Q: The target is the ribonuclease VapC: MSYLLDTNVVSELRKPEHRADPGVRAWIASRAPSDLHLSVLTIMEIEIGIGRLGRRDSLQAARLRAWLNDVVLTVFAGRILPLDLAVARRAAQLHVPDPRPERDAMIAATASVHGLTVVTRNVKDFDPLHVAIIDPWTTHERR

The starting minibinder is: QSEREEILRELLEILEELYEENRGNPAKAREAKTFINYFRELLEDGDDDSEDREDEKESAVFFAELAIREVKEERERERRQ

In silico complex, binder last:
């Protein structure tokens, strides 16, 4: 049982406990850490956010970069999955017959290639991509 | 705040113990050292009481606990093999 965390889950885990959704934290805490994976796309999205923040608040951007480099990359070392040839071919299949947002197709393709369940808040974005989905905002407490 | 710093200190002690136990594995030792340095910096920067800094401390505790559990699970597997 292995999982691919969408960027919105990682972003939620950066929030302090009093602002974070307790269901998301509980769901993550109940998993074996070795079962949790990221896409390299999530790293890119966080890097883009750091770059944008740095144009307005260089101190906070440096803190976010330290968090990415020293916490996230350390925790998920060996479990950050690339957008390689197999994933690219799978993602292309998801664009036919109907074009899909590229990031959603890449995340779904990564999950499909590696037999992972996508963990995300955005269930309806992934429904048409036919991958296993868990929404940790609603799964632990409300179902 | 003081409670959060106490939790971080306890987690840091656990990480330092795990670092010493893994000195024979350079990759794991480097990873543990990176965590240790990050959490030490958070503790030493305790004068910064900004809301953003407290947010970082709380998030760091969650990730530290996740990382410690993974190391403990790997050690348990190795000892039972």
């Amino acid at each position: 049982m292995s999982y691919l965390l969408d960027t919105n889950v990682v972003s939620e885990l950066r929030k302090p406990e009093h602002r974070a959704d307790p269901g998301v934290r509980a769901w993550i805490a109940s998993r074996a850490p070795s079962d949790l994976h990221l896409s390299v796309l999530t790293i890119m999205e966080i890097e883009i956010g750091i770059g944008r923040l740095g144009r307005r608040d260089s101190l906070q951007a440096a803190r976010l970069r330290a968090w990415l480099n020293d916490v996230v990359l350390t925790v998920f070392a060996g479990r950050i999955l690339p957008l390689d040839l197999a994933v690219a071919r799978r993602a292309a299949q998801l664009h036919v017959p109907d074009p899909r947002p590229e990031r959603d197709a890449m995340i779904a393709a990564t999950a499909s290639v590696h037999g992972l369940t996508v963990v995300t808040r955005n269930v309806k974005d992934f429904d048409p991509l036919h991958v296993a989905i868990i929404d940790p905002w609603t799964t632990h407490e409300r179902r | 705040q003081s409670e959060r710093e106490e939790i971080l200190r306890e987690l840091l002690e656990i990480l330092e113990e795990l670092y010493e136990e893994n000195r024979g594995n350079p990759a794991k030792a480097r990873e543990a050292k990176t965590f240790i340095n990050y959490f030490r910096e958070l503790l030493e920067d305790g004068d910064d009481d900004s809301e953003d800094r407290e947010d970082e401390k709380e998030s760091a505790v969650f990730f530290a606990e996740l990382a410690i559990r993974e190391v403990k699970e790997e050690r348990e597997r190795e000892r039972r093999q």

A: All structures and binding outcomes here are computed predictions, not measurements.

Q: What comes of changing the binder's D to E at position 48, in a loop, and L to A at position 66, in helix 3?

A: Predicted affinity decreases, so the start remains the reference. D48 paired with target R63, and L66 lay against target P33 and V75. The variant cannot be placed reliably, leaving its contacts unknown.

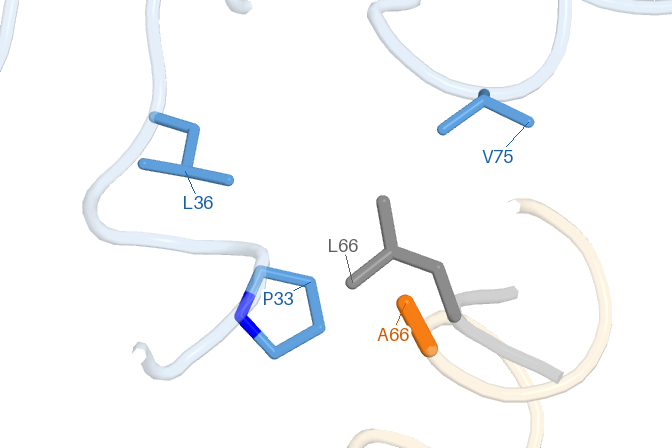
L to A at position 66 near target P33, L36 and V75, with the old side chain gray, the new orange and target residues blue. Only one of the repeated predictions is pictured each time, with dashes for its possible hydrogen bonds; the discussion ignores those that don't recur across predictions.

Q: And D to N at position 55, in helix 3?

A: Predicted affinity is essentially unchanged, and the reference stays. The neutral amide keeps contact with target P16 but loses the salt bridge to target R19, suggesting that bridge adds little.

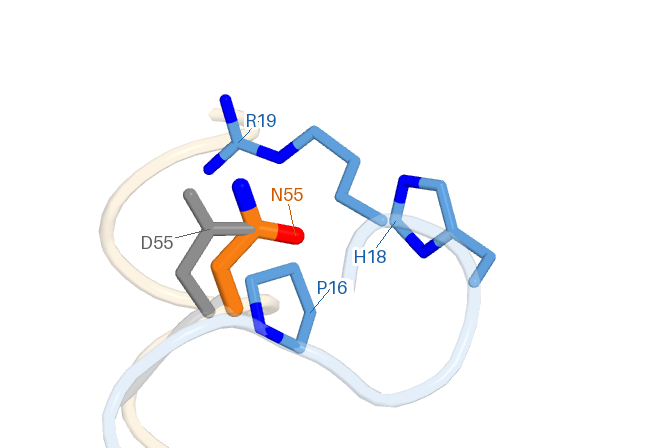
D to N at position 55, beside target P16, H18 and R19.

Q: What about D to P at position 55?

A: The calculation is indifferent, so the edit is not kept. Proline also touches target P16 without bridging to R19, another sign that the charge is dispensable.

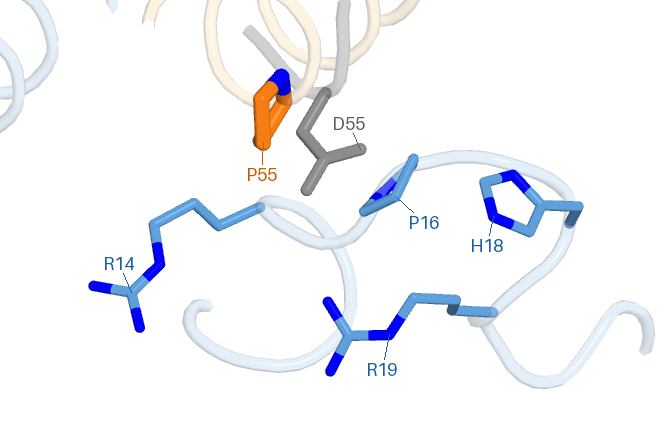
D to P at position 55, near target P16 and R19.

Q: What does F to W at position 63, in helix 3, do?

A: Predicted affinity increases greatly, making this the reference. Phenylalanine sat among target L13, W67, V71 and V75. Tryptophan keeps those, reaches target F76 and hydrogen-bonds to the L13 backbone. Its larger ring probably fills this hydrophobic pocket better, while supplying an NH that phenylalanine lacks.

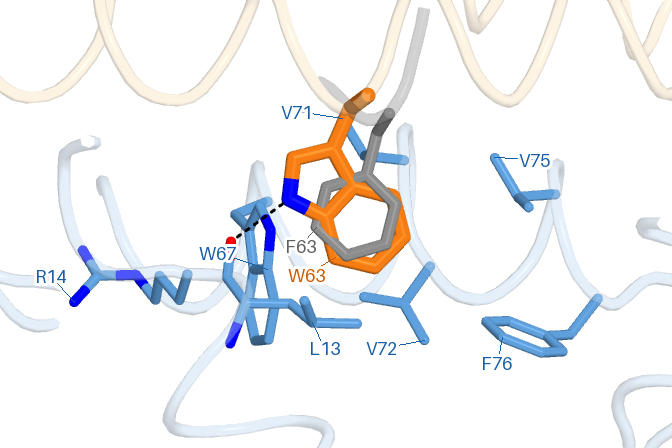
F to W at position 63, among target L13, W67, V71, V75 and F76.

Q: How about E to D at position 56 with E to L at position 70, both in helix 3?

A: The pair is favored by the calculation and carried forward. D56 keeps a salt bridge to target R63 and adds one to R14. L70 gives up a bridge to target R79 but rests against it, P33 and S34. Either edit could be responsible.

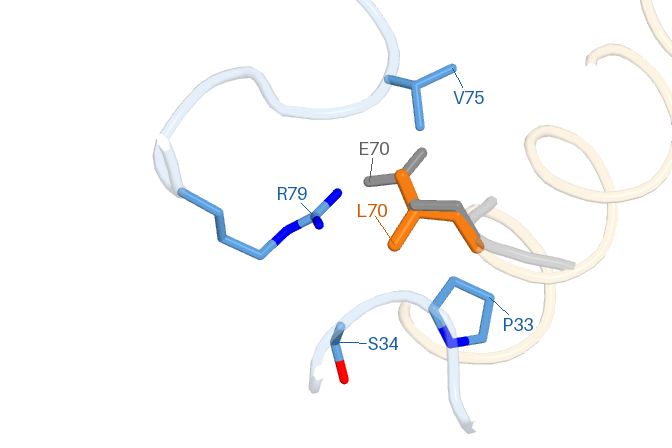
E to L at position 70, beside target P33, S34 and R79.

Q: And Y to F at position 38, in helix 2, with E to K at position 73, in helix 3?

A: This is a much poorer predicted binder and is dropped. F38 keeps tyrosine's neighbors, whereas K73 loses glutamate's hydrogen bonds to target S34. That points toward position 73, though the missing hydroxyl may also matter.

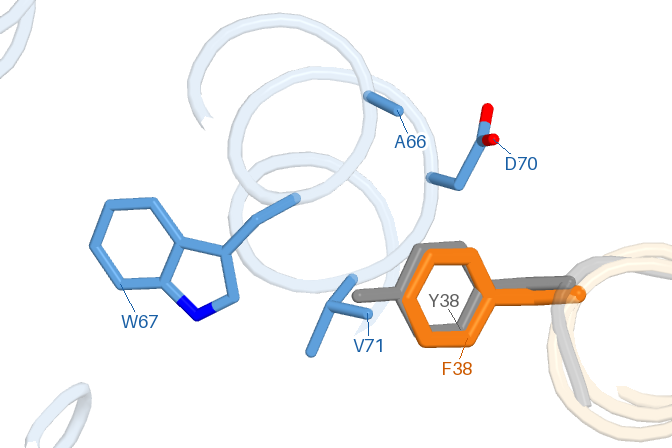
Y to F at position 38, near target A66, W67, D70 and V71.

Q: What follows from F to H at position 62, in helix 3?

A: Predicted affinity decreases sharply, so F62 stays. Phenylalanine touches target L13, R25 and I28, and histidine loses I28. A smaller, more polar ring seems ill suited to this largely nonpolar patch.

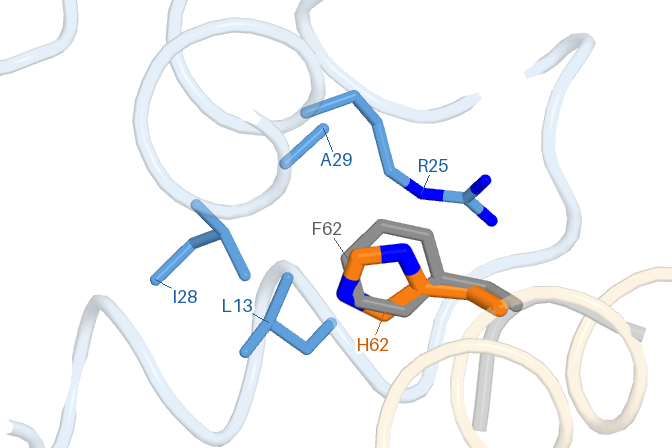
F to H at position 62, facing target L13, R25 and I28.

Q: What of E to R at position 41, in helix 2, with A to F at position 67, in helix 3?

A: This step is expected to enhance affinity and becomes the reference. Position 41, previously without a steady partner, forms a salt bridge with target D70. F67 covers target T74 and V75, where alanine only grazed V75. Both charge pairing and added burial may help.

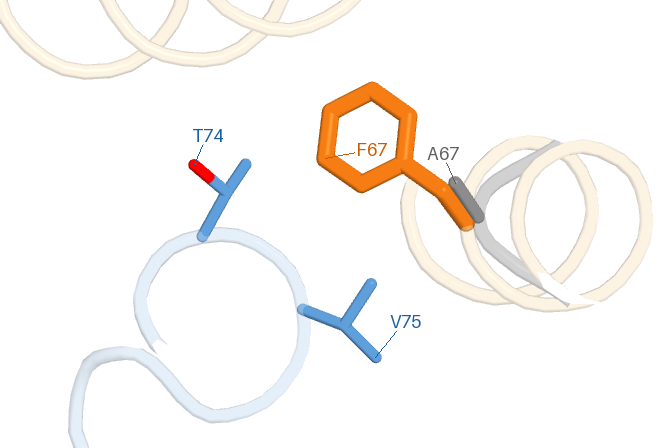
A to F at position 67, beside target T74 and V75.

Q: How do D to R at position 55 and R to G at position 69, in helix 3, fare?

A: They are strongly disfavored by the calculation and discarded. R55 puts positive charge beside target R19. G69 loses arginine's hydrogen bonds to the target backbone at A29 and R31, and glycine may also loosen the helix.

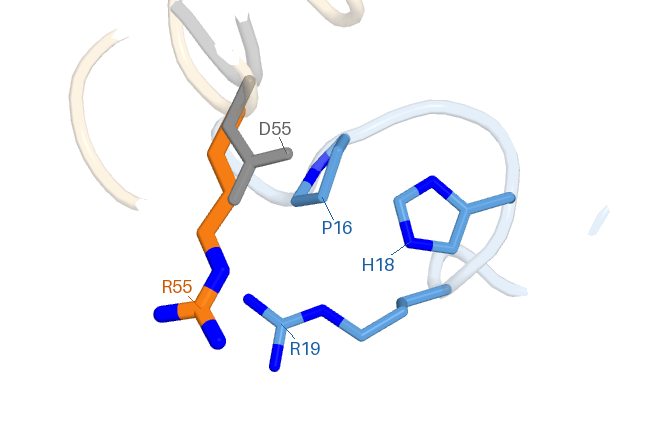
D to R at position 55, near target P16, H18 and R19.

Q: Suppose helix 1 takes L to Q at position 11 and Y to R at position 19, helix 2 E to L at position 31, and helix 3 E to S at position 58?

A: The result is a better predicted binder and the new reference. Neither helix 1 position steadily touches the target. L31 keeps target T74 and adds A77, plausibly extending the nonpolar contact. S58 retains target P16 and the E17 backbone bond but loses H18. No edit can be credited alone.

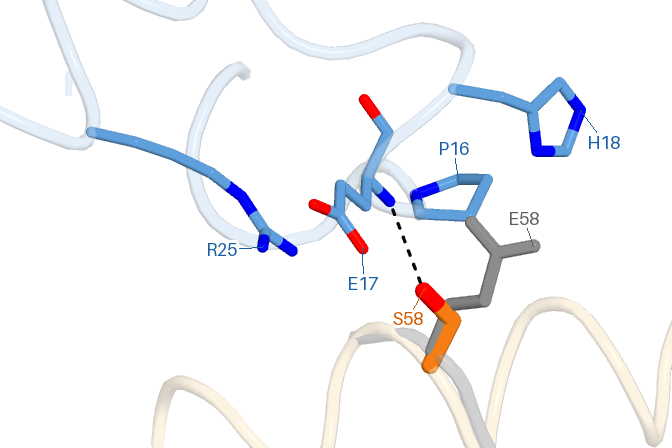
E to S at position 58, beside target P16, E17 and H18.

Q: And L to M at position 31, F to Y at position 62, L to N at position 70 and E to S at position 73?

A: That design is inferior by the score, and the reference holds. Y62 adds a hydrogen bond to the target R25 backbone, but M31 loses target A77, N70 loses target S34 and R79, and S73 makes no steady contact. Lost packing may outweigh the new bond.

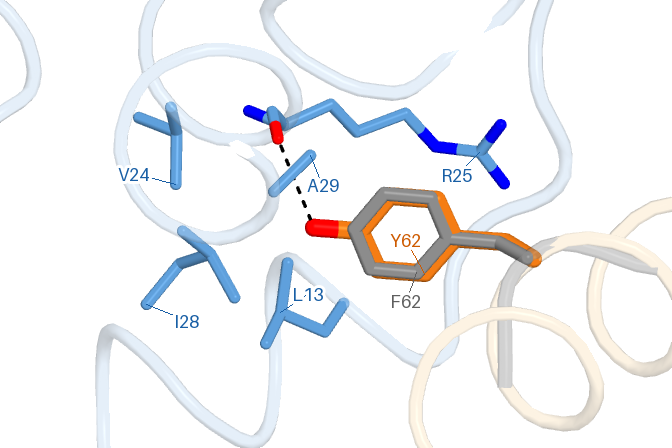
F to Y at position 62, near target L13, R25 and I28.

Q: What about E to A at position 44, in helix 2?

A: Predicted affinity stays level, and the reference is unchanged. Neither side chain engages the target steadily.

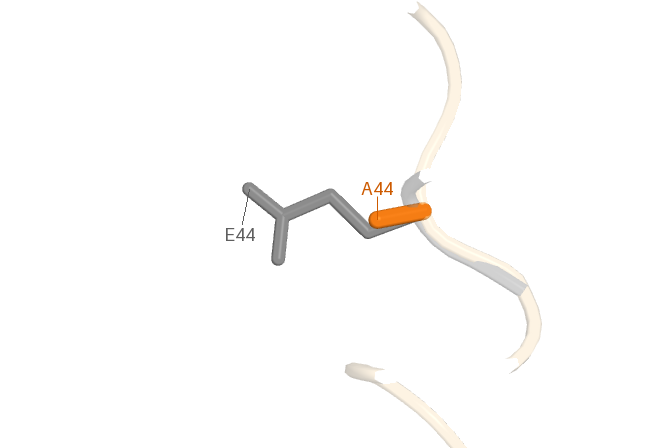
E to A at position 44, with no target residue close enough to draw.

Q: And L to M at position 31 with F to N at position 35, in helix 2?

A: These edits are expected to reduce affinity and are left behind. M31 only brushes target T74. N35 hydrogen-bonds to T74 but gives up phenylalanine's contact with target V71 and V75, which likely prefer a nonpolar partner.

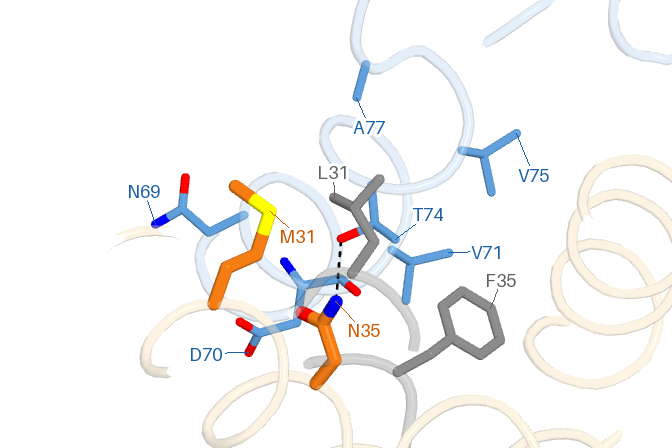
F to N at position 35 and L to M at position 31, near target V71, T74, V75 and A77.

Q: What happens with D to K at position 55, S to N at position 58, L to Y at position 66 and R to E at position 77, all in helix 3?

A: Predicted affinity decreases greatly, so none is kept. Y66 trades target I28 for contacts around P33 and R79, N58 shifts its backbone bond to target K15, and E77 loses a faint touch on target S34. K55 sits near the like-charged target R14, while binder D52 and D56 lose their bridges to target R63. Electrostatics may explain the drop.

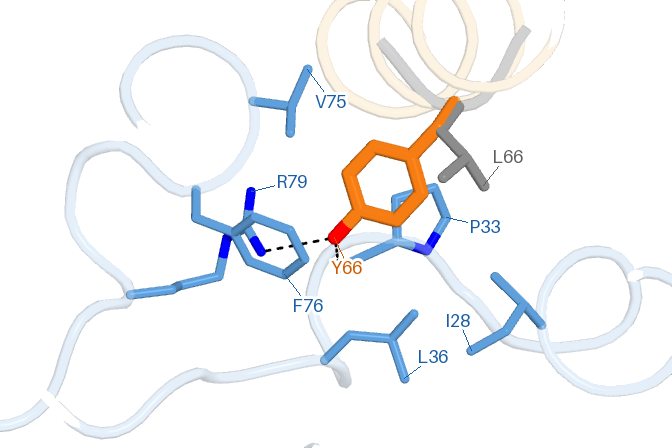
L to Y at position 66, among target P33, L36, V75 and R79.

Q: How about W to I at position 63 with L to M at position 70?

A: The calculation disfavors the pair, and the reference stands. Isoleucine reaches only target L13 and V71 and cannot make tryptophan's hydrogen bond, presumably leaving the pocket underfilled. M70 keeps only target P33, which may add to the cost.

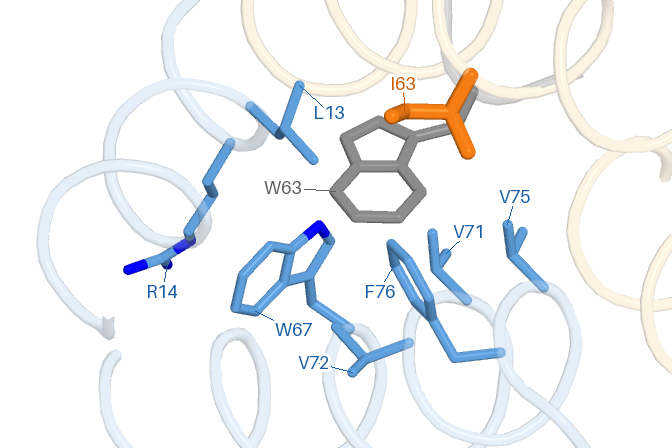
W to I at position 63, among target L13, W67, V71 and F76.

Q: And Y to D at position 38, D to V at position 52, D to T at position 55 and R to Q at position 69?

A: This step is far inferior by the score and is not adopted. D38 loses tyrosine's contacts with target A66, D70 and V71. V52, in helix 3, cannot keep aspartate's polar bonds to target Q60 and R63. T55 loses the bridge to target R19, and Q69 the bond to target A29. The damage is probably shared.

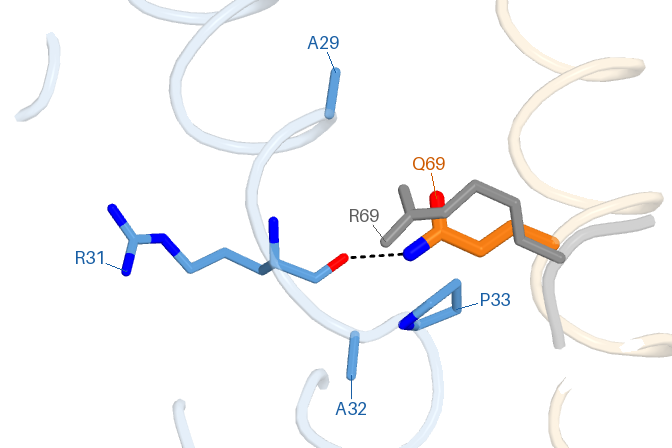
R to Q at position 69, beside target A29, R31 and P33.

Q: What of L to N at position 31, D to A at position 55, F to A at position 62 and R to K at position 69?

A: It is a poorer predicted binder, so the reference remains. K69 preserves arginine's contacts, but N31 loses target A77, A55 loses target R19, and A62 merely skims target R25. Removing the ring is a plausible cause, given the histidine result.

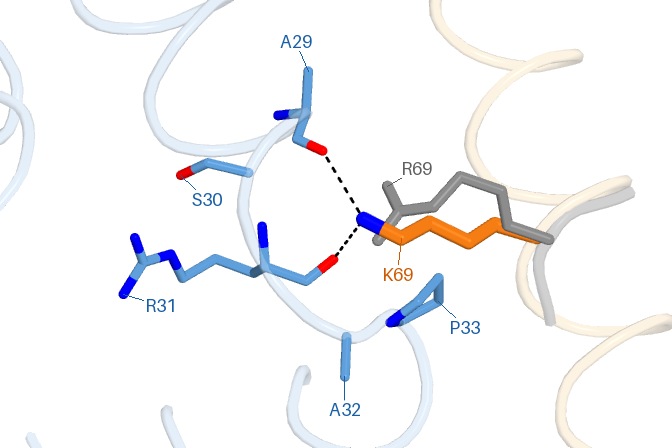
R to K at position 69, near target A29, R31 and P33.

Q: And E to R at position 6 with E to Q at position 21?

A: The design is comparable by the score and does not replace the reference. These helix 1 positions have no lasting target contact before or after.

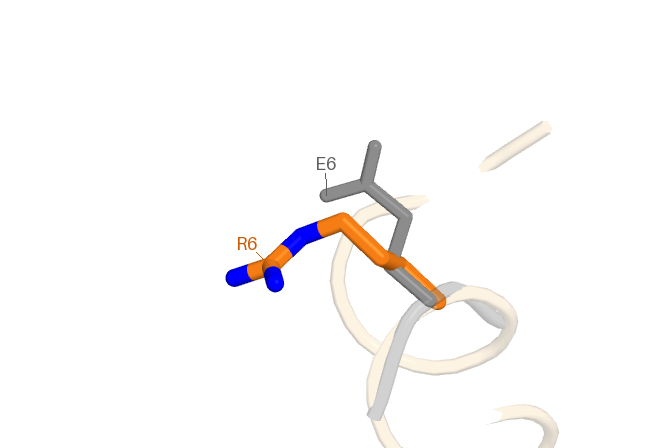
E to R at position 6, with no target residue near enough to show.

Q: What about F to Y at position 35, Y to F at position 38, F to Y at position 62 and F to L at position 67?

A: Predicted affinity decreases steeply, and the edits are set aside. Y35 and Y62 gain hydrogen bonds to the target backbone, yet Y35 loses target V71, F38 loses target A66, and L67 loses target T74 and V75. Even conservative swaps appear to disturb the fit when combined.

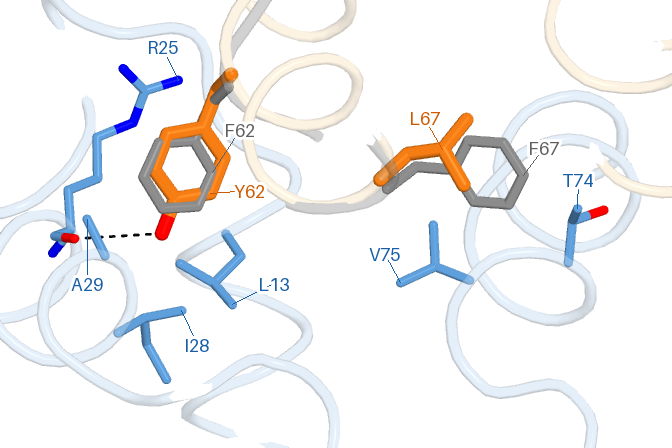
F to Y at position 62 and F to L at position 67, near target L13, R25, T74 and V75.

Q: Which design is best overall?

A: The current reference, a far better predicted binder than the start, carries Q11, R19, L31, R41, D56, S58, W63, F67 and L70, and its interface is modeled with confidence: QSEREEILREQLEILEELREENRGNPAKARLAKTFINYFRRLLEDGDDDSEDREDDKSSAVFWAELFIRLVKEERERERRQ

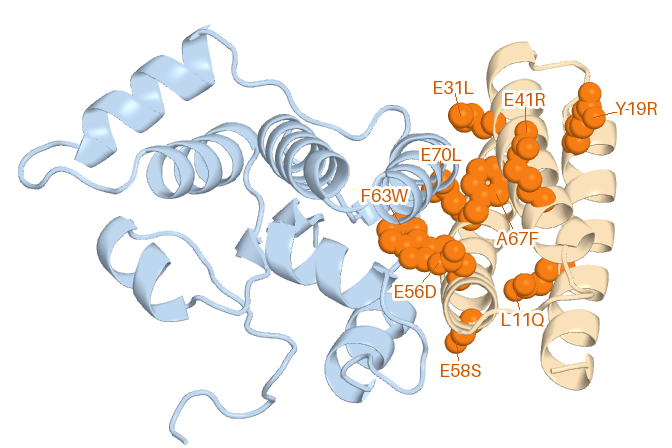
The final complex, with the target pale blue, the binder pale orange and changed side chains as orange spheres.

Q: What does this target want from a binder?

A: The predictions favor an aromatic center on helix 3, with W63 filling the pocket around target L13 and W67, and F62 reaching target I28. Single edits support both. Combined edits suggest surrounding them with bulky, mostly nonpolar side chains: binder L31, F35, Y38, F67 and L70.

At the rim, they favor acidic residues at binder positions 52 and 56 facing target R63, and a long hydrogen-bond donor at 69 for the target backbone. Position 55 tolerates losing its charge, and positions 6, 21 and 44 accept the changes tried. The calculations argue against shrinking the central rings, trading nonpolar contact for hydrogen bonds and, less certainly, placing positive charge near target R14 and R19.